Mutating an antibody Fv against a bacterial CheY response receiver

The target is the bacterial response receiver CheY associated with MCPs of classes 40H and 40+24H.

Target sequence: MDVRVMLVDDEAMVRAAVEDMFRVKGGAITTAAGGEDCLAQLEAGFRGVILMDVMMPRMNGWATIREIVRRGLYEGNIIIMLTGIGEPDSQMEGLQEYVSDFLAKPIDPRQLYEAVQHYRLLLAEEAAPHV

Starting Fv, numbered sequentially along each chain: VH: QVQLVQSGAEVKKPGSSVKVSCKASGYTGRFFQIHWVRQAPGQGLEWIGYIIIKVGRTEYNQKFKDKATITADESTNTAYMELSSLRSEDTAVYYCARGPSYFDYWGQGTLVTVSS VL: DIQMTQSPSTLSASVGDRVTITCSASSSVSFVHWYQQKPGKAPKLLIYTTSKLQSGVPARFSGSGSGTEFTLTISSLQPDDFATYYCHQYYPSSTTFGQGTKVEVK

This is the structural model for those sequences.
């Protein structure tokens, strides 16, 4: 599968755990330590499935999506939000159309892998020639 | 403003088939799904399957895999569900709904009545 | 496939009552969504991702839970709340509804 995956999460332990989950399955992911890092990687050409943590310091997941859209970086990406039960979503207004799915924290490895594989396939199919 | 508009009610004989449509209008997201949900008289909601209109990918409840065929026309943003070999127990209201995740928009429902 | 079982199947209540409906999943799920349905109408989304109110839904509705056990609560039942309620779980490969809970006048 050629479609890339990025995890955007400010917690190093979460990034390491998710990297390990993908490594066990024979895959790899890219990580970003926060919203600014995510945007920098998108500016540098990353396109793929983005796993976006909601609660991050300085630039939370919703603010990051807003900047992705404002800068014209949304096309070619699928965004999946990682949210804890009971986390506020007051900043979600107007952004619902840019979020393809939600996954609960704490992250279940089977649910994460199934969701990621589904959306990788969708992006691959969208990019395929129509002929 | 998202809307899902379904085709009108159908009365069919046992053994025949029916094709129900669901047209999506307004913005619906890039990889939105159209789900089909059945409700027999006095019964609960029962998921049939979905299609992702943009790529044509389908998923089915195994119970309905030999009963229902879900298709779409991306150019008209319309999903279809064909029910084959109709029997009286297929009498139900059939809804379409937008996914993924939660179903925030629903069609008005299409009553399919199967009687001799 | 994940089965969703609601309790109770039918609940008789009076205006002003606190109503609680439970939904049990056969294995752990990320989220549960809740719908209200009145006779002759399509279902209406009330709560998404377990605890978040859909726009326009009164604050007397709330949701909670995690893992396999989830709850819909109506803090003070109103006449408009007599309806059937469904829980729902979603994964790309499998989606299921609970069997429904009818809330009817006592």
């Amino acid at each position: 599968m050629d479609v890339r995956v990025m995890l955007v999460d400010d917690e190093a332990m979460v990034r390491a755990a998710v990297e390990d989950m993908f490594r066990v399955k024979g895959g790899a992911i890219t990580t970003a330590a926060g919203g600014e890092d995510c945007l920098a990687q998108l500016e540098a050409g990353f396109r793929g499935v983005i796993l976006m943590d909601v609660m991050m310091p300085r630039m939370n997941g919703w603010a990051t999506i807003r900047e992705i859209v404002r800068r014209g970086l949304y096309e070619g990406n699928i965004i999946i939000m990682l949210t804890g039960i009971g986390e506020p979503d007051s900043q979600m207004e107007g952004l619902q159309e840019y979020v393809s799915d939600f996954l609960a924290k704490p992250i279940d490895p089977r649910q994460l892998y199934e969701a990621v594989q589904h959306y990788r396939l969708l992006l691959a199919e969208e990019a395929a020639p129509h002929v | 403003q998202v809307q899902l508009v379904q085709s009108g009610a159908e009365v069919k004989k046992p053994g025949s088939s029916v094709k129900v449509s669901c047209k999506a209008s307004g913005y619906t997201g890039r990889f939105f799904q159209i789900h089909w949900v059945r409700q027999a008289p006095g019964q609960g909601l029962e998921w049939i399957g979905y299609i992702i209109i943009k790529v044509g990918r389908t998923e089915y409840n195994q119970k309905f895999k030999d009963k229902a065929t879900i298709t779409a026309d991306e150019s008209t943003n319309t999903a279809y569900m064909e029910l084959s070999s109709l029997r009286s127990e297929d009498t139900a209201v059939y809804y379409c709904a937008r996914g993924p995740s939660y179903f925030d928009y629903w069609g008005q429902g299409t009553l399919v009545t199967v009687s001799s | 496939d994940i089965q969703m079982t609601q309790s109770p199947s039918t609940l008789s209540a009076s205006v002003g009552d606190r109503v609680t409906i439970t939904c049990s999943a056969s294995s752990s799920v990320s989220f549960v969504h809740w719908y209200q349905q009145k006779p002759g109408k399509a279902p209406k989304l009330l709560i998404y991702t377990t605890s978040k109110l859909q726009s326009g839904v009164p604050a007397r509705f709330s949701g909670s839970g995690s893992g396999t056990e989830f709850t819909l609560t109506i803090s003070s039942l109103q006449p408009d709340d007599f309806a059937t309620y469904y829980c729902h779980q979603y994964y790309p490969s499998s989606t299921t509804f609970g069997q429904g809970t009818k809330v009817e006048v006592k």

All structures and binding outcomes here are computed predictions, not measurements.

Evaluate light-chain p.Ser30Val: is the mutant predicted to be a better, worse or equivalent binder?

Result: A far worse predicted binder, so the parent sequence stays. Light-chain Ser30, in CDR-L1, rests against target Ala104 and hydrogen-bonds to target Gln111. Valine touches both but has no hydroxyl to make the bond, and the backbone of light-chain Ser28 also releases Gln111. These lost polar links probably explain the drop.

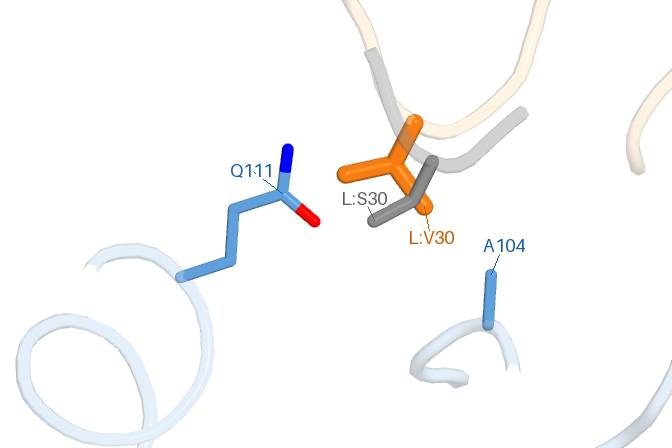
Light-chain p.Ser30Val beside target Ala104 and Gln111, with the old side chain gray, the new one orange and target residues blue. Each close-up shows one of several predicted models, with close polar atoms joined by dashes; the discussion ignores those that don't recur across predictions.

How does combining heavy-chain p.Phe32Tyr and p.Gln33Leu affect predicted binding?

Result: Very unfavourably, and neither mutation is kept. In the parent's CDR-H1, Phe32 has no consistent target contact and Gln33 only grazes target His118. The mutant cannot be placed reliably on the target, so contacts cannot explain the loss or assign it to either mutation.

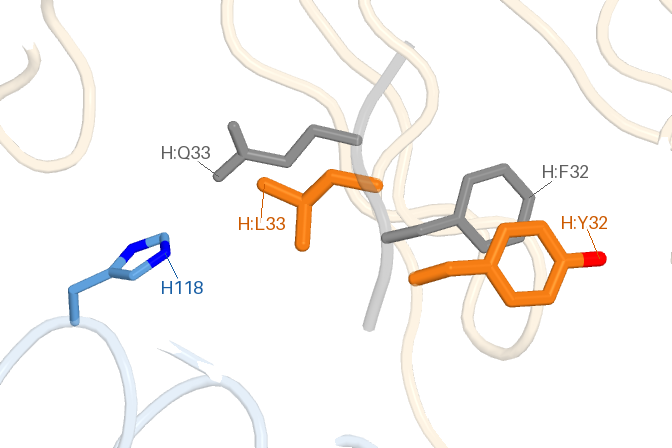
Heavy-chain p.Phe32Tyr and p.Gln33Leu with target His118.

Does the light-chain p.Tyr48Thr mutant retain less predicted affinity than the parent sequence?

Result: No, it retains about the same, and the parent stays. This framework tyrosine hydrogen-bonds to target Asp89 and lies against target Met92, while threonine reaches neither. Heavy-chain Tyr102 also leaves target Phe102. A new salt bridge from light-chain Lys52 to target Asp89 may offset these losses.

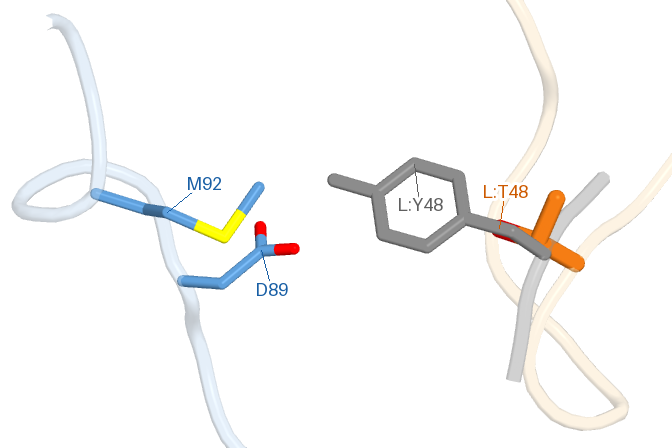
Light-chain p.Tyr48Thr with target Asp89 and Met92.

Is light-chain p.Tyr91Ser predicted to be deleterious to binding?

Result: No, it is advantageous, and this mutant becomes the parent sequence. The CDR-L3 tyrosine contacts and hydrogen-bonds to target Gln111, whereas serine merely brushes target Glu114. Losing contacts does not explain a gain, though a smaller side chain may let the loop settle more comfortably.

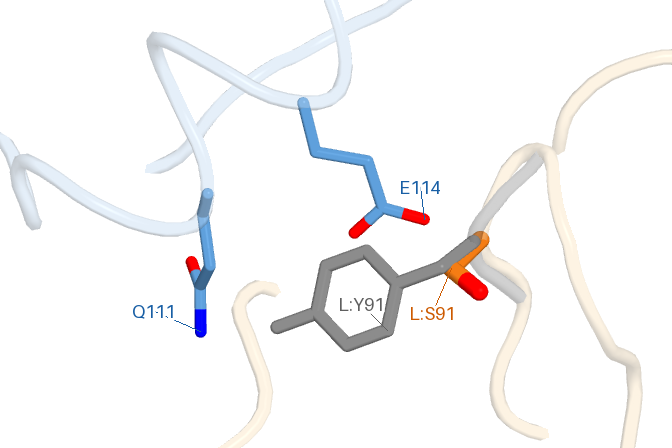
Light-chain p.Tyr91Ser with target Gln111 and Glu114.

Is light-chain p.Ser30His expected to give a better, worse or equivalent binder?

Result: A worse one, and it is set aside. Histidine lies against target Leu103 and Ala104 and bonds to the Ala104 backbone, but gives up serine's bond to target Gln111. Light-chain Ser28 and Ser93 also lose their hydrogen bonds to target Gln111 and Glu114, respectively. Accommodating the ring seems to cost more than it returns.

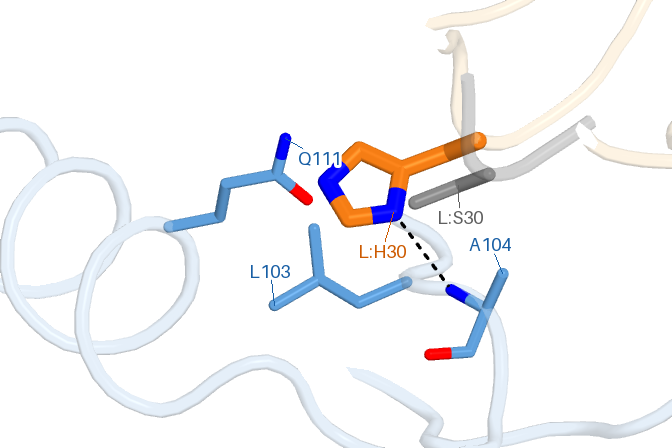
Light-chain p.Ser30His with target Leu103, Ala104 and Gln111.

What is the joint effect of heavy-chain p.Tyr27Glu and p.Tyr102Ala?

Result: Unfavourable; modelled binding suffers greatly and the parent stands. Heavy-chain Tyr27 in CDR-H1 leans on target Glu97, and heavy-chain Tyr102 in CDR-H3 on target Phe102. Neither replacement holds a contact. The Fv shifts, and light-chain Phe31 loses target Thr83, Phe102 and Leu103. Lost aromatic packing and repulsion between glutamates are both plausible causes, but this pair cannot separate them.

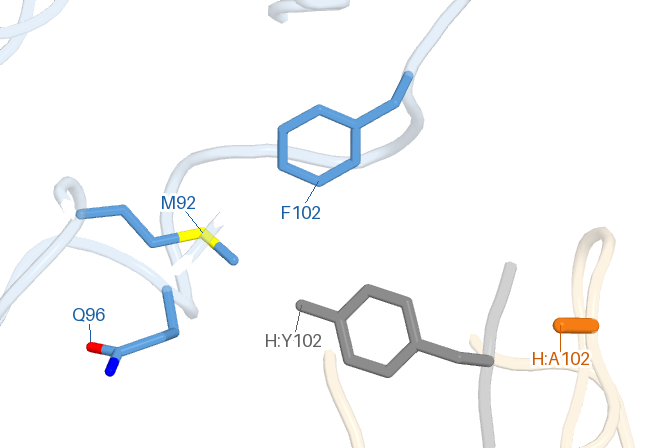
Heavy-chain p.Tyr102Ala with target Met92, Gln96 and Phe102.

Does a mutant carrying heavy-chain p.Gly29Arg and light-chain p.Tyr48Arg have less predicted affinity than its parent?

Result: No, it holds more, and both mutations are carried forward. Where glycine had no lasting contact, heavy-chain Arg29 in CDR-H1 forms a salt bridge with target Glu97, and heavy-chain Arg98 now does too. Light-chain Arg48 replaces tyrosine's hydrogen bond to target Asp89 with another salt bridge. Positive charge appears to suit these acidic sites, although neither mutation can be credited alone.

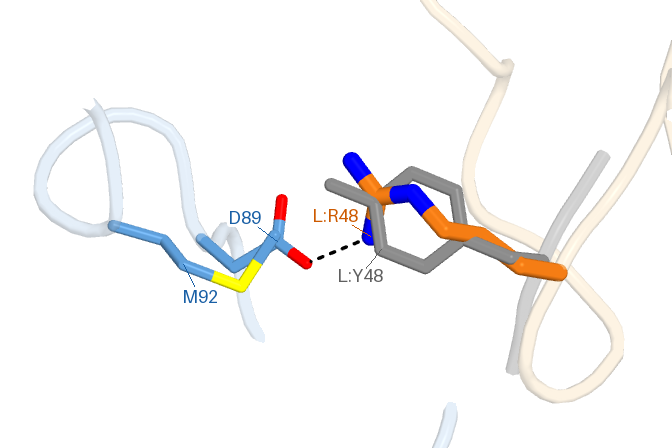
Light-chain p.Tyr48Arg with target Asp89 and Met92.

Is heavy-chain p.Ser101Pro together with light-chain p.Ser30Asn deleterious to modelled binding?

Result: No, the pair is advantageous and joins the parent sequence. In CDR-H3, serine only skims target Asp101 and Phe102, while proline sets its nonpolar ring against that phenylalanine. Light-chain Asn30 trades serine's bond to target Gln111 for bonds to the backbone of target Phe102 and Ala104, and touches Leu103 between them. An amide can both donate and accept hydrogen bonds, which suits an exposed strand. Unlike valine and histidine, it also leaves light-chain Ser28 bonded to target Gln111. Either mutation, or both, may supply the gain.

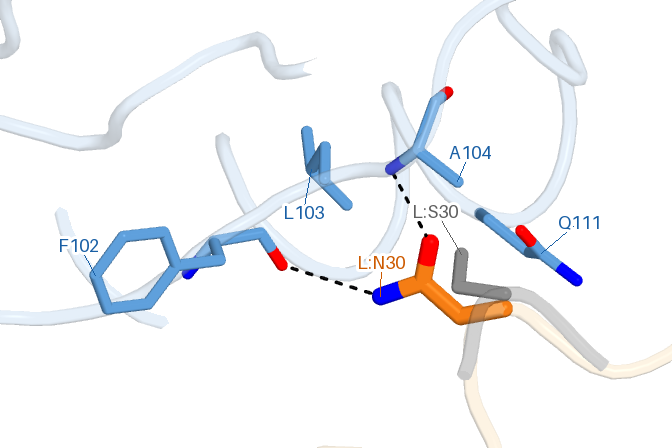
Light-chain p.Ser30Asn with target Phe102, Leu103, Ala104 and Gln111.

Evaluate heavy-chain p.Lys54Tyr: better, worse or equivalent in predicted binding?

Result: Far worse, so lysine stays. This CDR-H2 lysine lies along target Glu126. Tyrosine instead meets target Leu122, with the Fv in a different pose. A flexible, positive side chain near the acidic end of this helix may help maintain the parent's orientation.

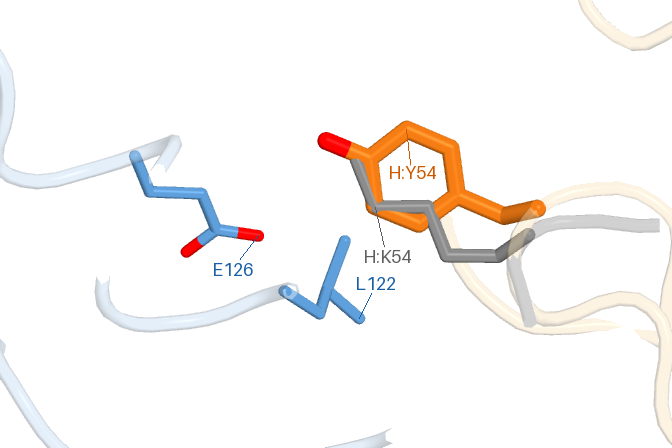
Heavy-chain p.Lys54Tyr with target Leu122 and Glu126, the parent overlaid on the mutant's pose.

How do light-chain p.Asn30Ser and p.Pro92Leu together affect the design?

Result: Unfavourably; predicted binding suffers and both are dropped. Serine regains target Gln111 but surrenders asparagine's bonds to the strand backbone. In CDR-L3, proline touches target Glu114 and His118, while leucine keeps only His118, and neighbouring light-chain Ser93 loses a hydrogen bond to target Glu114. This fits a useful role for asparagine without isolating it.

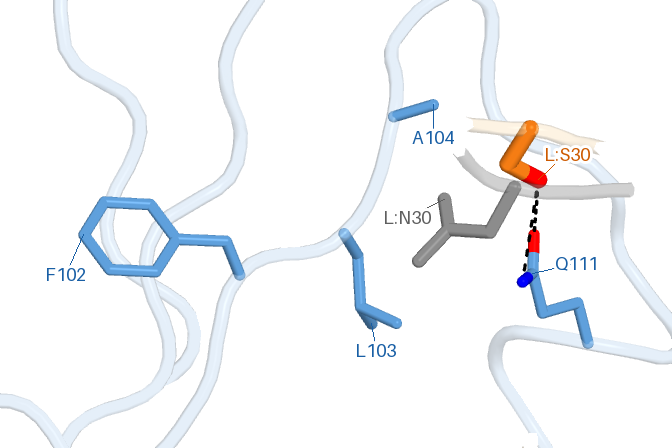
Light-chain p.Asn30Ser with target Phe102, Leu103, Ala104 and Gln111.

Does heavy-chain p.Val55Pro leave less computed affinity than the parent sequence has?

Result: No, about the same, and valine is retained. In CDR-H2, valine sits against target Glu125 and Glu126, and proline against target Leu122 and Glu125. Heavy-chain Lys54 also slips off target Glu126. One compact nonpolar residue apparently serves about as well as the other.

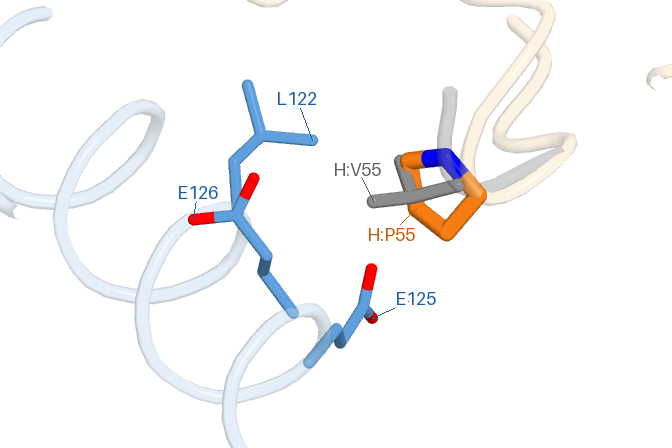
Heavy-chain p.Val55Pro with target Leu122, Glu125 and Glu126.

Is heavy-chain p.Pro101Arg expected to harm binding?

Result: Yes, it is strongly deleterious, and proline stays. Arginine keeps proline's contact with target Phe102, reaches target Met92 and forms a salt bridge with target Asp89. However, the Fv shifts: heavy-chain Arg29 and Arg98 lose their bonds to target Glu97, and light-chain Phe31 leaves target Thr83. The long side chain probably gains its partners by displacing the surrounding interface.

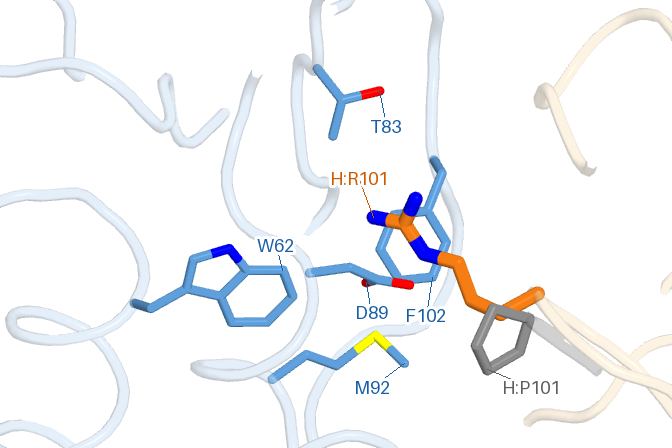
Heavy-chain p.Pro101Arg with target Thr83, Asp89, Met92 and Phe102, the parent overlaid on the mutant's pose.

Does the heavy-chain p.Phe31Arg mutant retain less predicted affinity than its parent?

Result: Yes, it retains less and is not kept. This CDR-H1 phenylalanine nestles among target Ile78, Leu122, Leu123 and Glu126. Arginine keeps all but Leu123, adding a salt bridge to Glu126 and hydrogen bonds to target Tyr74 and the Asn77 backbone. Meanwhile heavy-chain Arg30 loses its own bond to Asn77, and the loop's hold on target Glu97 loosens. This largely hydrophobic patch seems better served by a ring than by a competitor for neighbouring polar bonds.

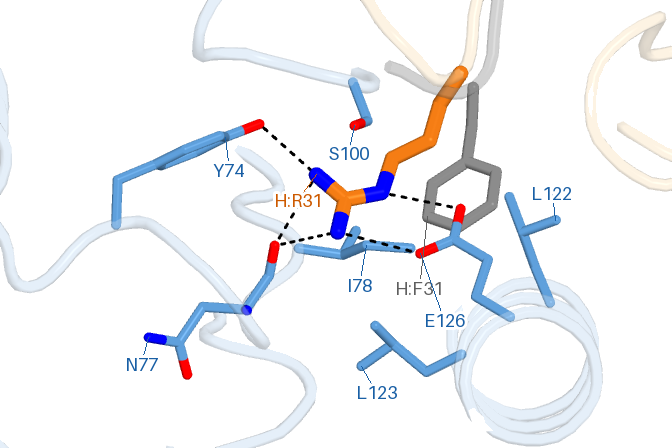
Heavy-chain p.Phe31Arg with target Tyr74, Asn77, Ile78, Leu122, Leu123 and Glu126.

Is the heavy-chain p.Arg57Phe mutant modelled as a better, worse or equivalent binder?

Result: A far worse one, leaving the parent unchanged. Both side chains at this CDR-H2 position touch target Leu121, but phenylalanine exchanges the salt bridge with target Glu125 for contact with target His118. Light-chain Phe31 also loses target Thr83. The charge pair is probably worth more than the added packing.

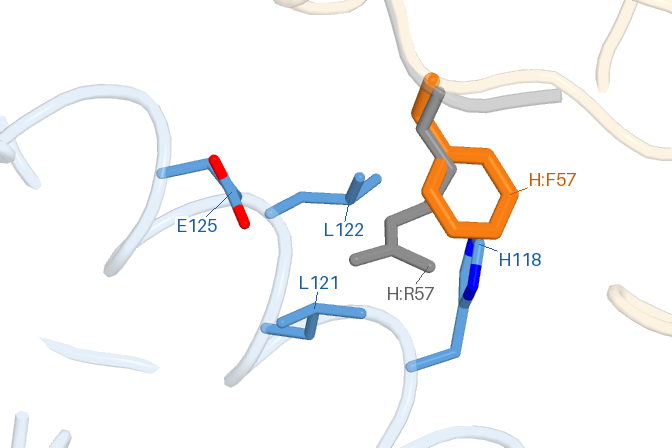
Heavy-chain p.Arg57Phe with target His118, Leu121, Leu122 and Glu125.

What effect does heavy-chain p.Lys54Arg have?

Result: Neutral; predicted binding is essentially unaltered and lysine remains. Arginine preserves the contact with target Glu126 and adds a salt bridge to it, without evident benefit. Set beside the tyrosine mutant, this suggests that either long, positive side chain is sufficient.

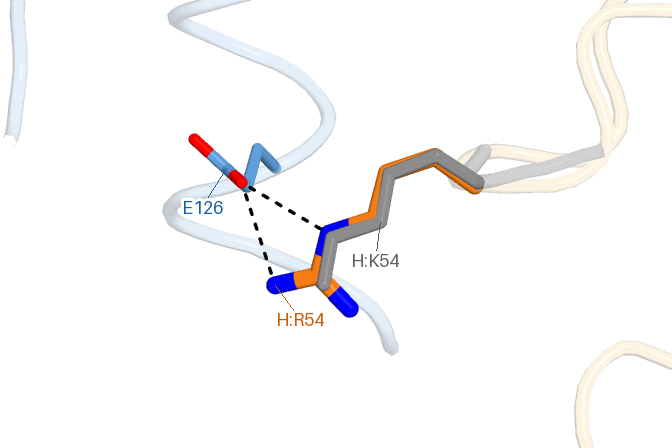
Heavy-chain p.Lys54Arg with target Glu126.

Is light-chain p.Phe31Val deleterious to predicted binding?

Result: Yes, and phenylalanine is kept. Its ring in CDR-L1 spans target Thr83, Phe102, Leu103 and Ala104, whereas valine scarcely reaches Ala104. Light-chain Asn30 loses its bond to the target Phe102 backbone, and light-chain Thr49 leaves that residue too. New heavy-chain contacts, including an Arg29 salt bridge to target Glu97, do not compensate. Valine is hydrophobic but apparently too small for this surface.

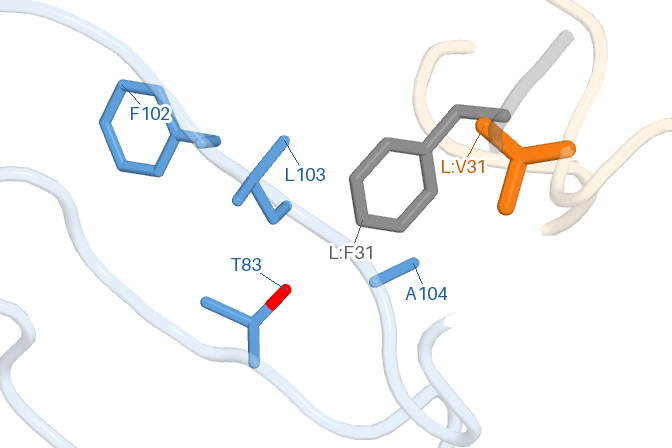
Light-chain p.Phe31Val with target Thr83, Phe102, Leu103 and Ala104.

The best design overall carries heavy-chain p.Gly29Arg and p.Ser101Pro with light-chain p.Ser30Asn, p.Tyr48Arg and p.Tyr91Ser. It is predicted to bind far better than the starting Fv, through a confidently modelled interface.

Final sequence: VH: QVQLVQSGAEVKKPGSSVKVSCKASGYTRRFFQIHWVRQAPGQGLEWIGYIIIKVGRTEYNQKFKDKATITADESTNTAYMELSSLRSEDTAVYYCARGPPYFDYWGQGTLVTVSS VL: DIQMTQSPSTLSASVGDRVTITCSASSSVNFVHWYQQKPGKAPKLLIRTTSKLQSGVPARFSGSGSGTEFTLTISSLQPDDFATYYCHQYSPSSTTFGQGTKVEVK

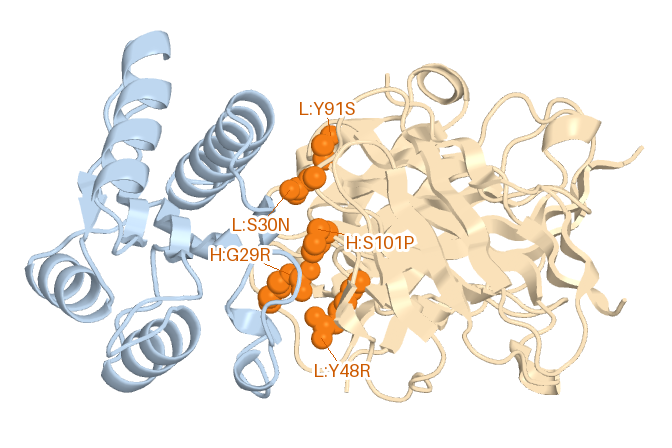
The whole final complex, with the target pale blue, the binder pale orange and side chains that differ from the start as orange spheres.

Against this target, the predictions favor aromatic anchors supported by well-placed positive charges. Heavy-chain Phe31 covers target Ile78, Leu122 and Leu123, and light-chain Phe31 covers the target strand from Phe102 to Ala104. Beside that strand they favor an amide at light-chain position 30 and a compact proline at heavy-chain position 101, whose benefit appears as a pair. In CDR-L3, they favor a small serine at position 91.

Among the target's acidic residues, Glu125 is best met by heavy-chain Arg57, and Glu126 by heavy-chain Arg30 with lysine or arginine at heavy-chain position 54. Heavy-chain Arg29 and light-chain Arg48, also favored as a pair, face target Glu97 and Asp89.

The predictions argue against shrinking the light-chain anchor, charging the heavy-chain one, replacing the basic CDR-H2 residues with aromatics, or putting valine or histidine at light-chain position 30. They also disfavor arginine at heavy-chain position 101, where a new salt bridge comes with a shifted pose and broken contacts elsewhere.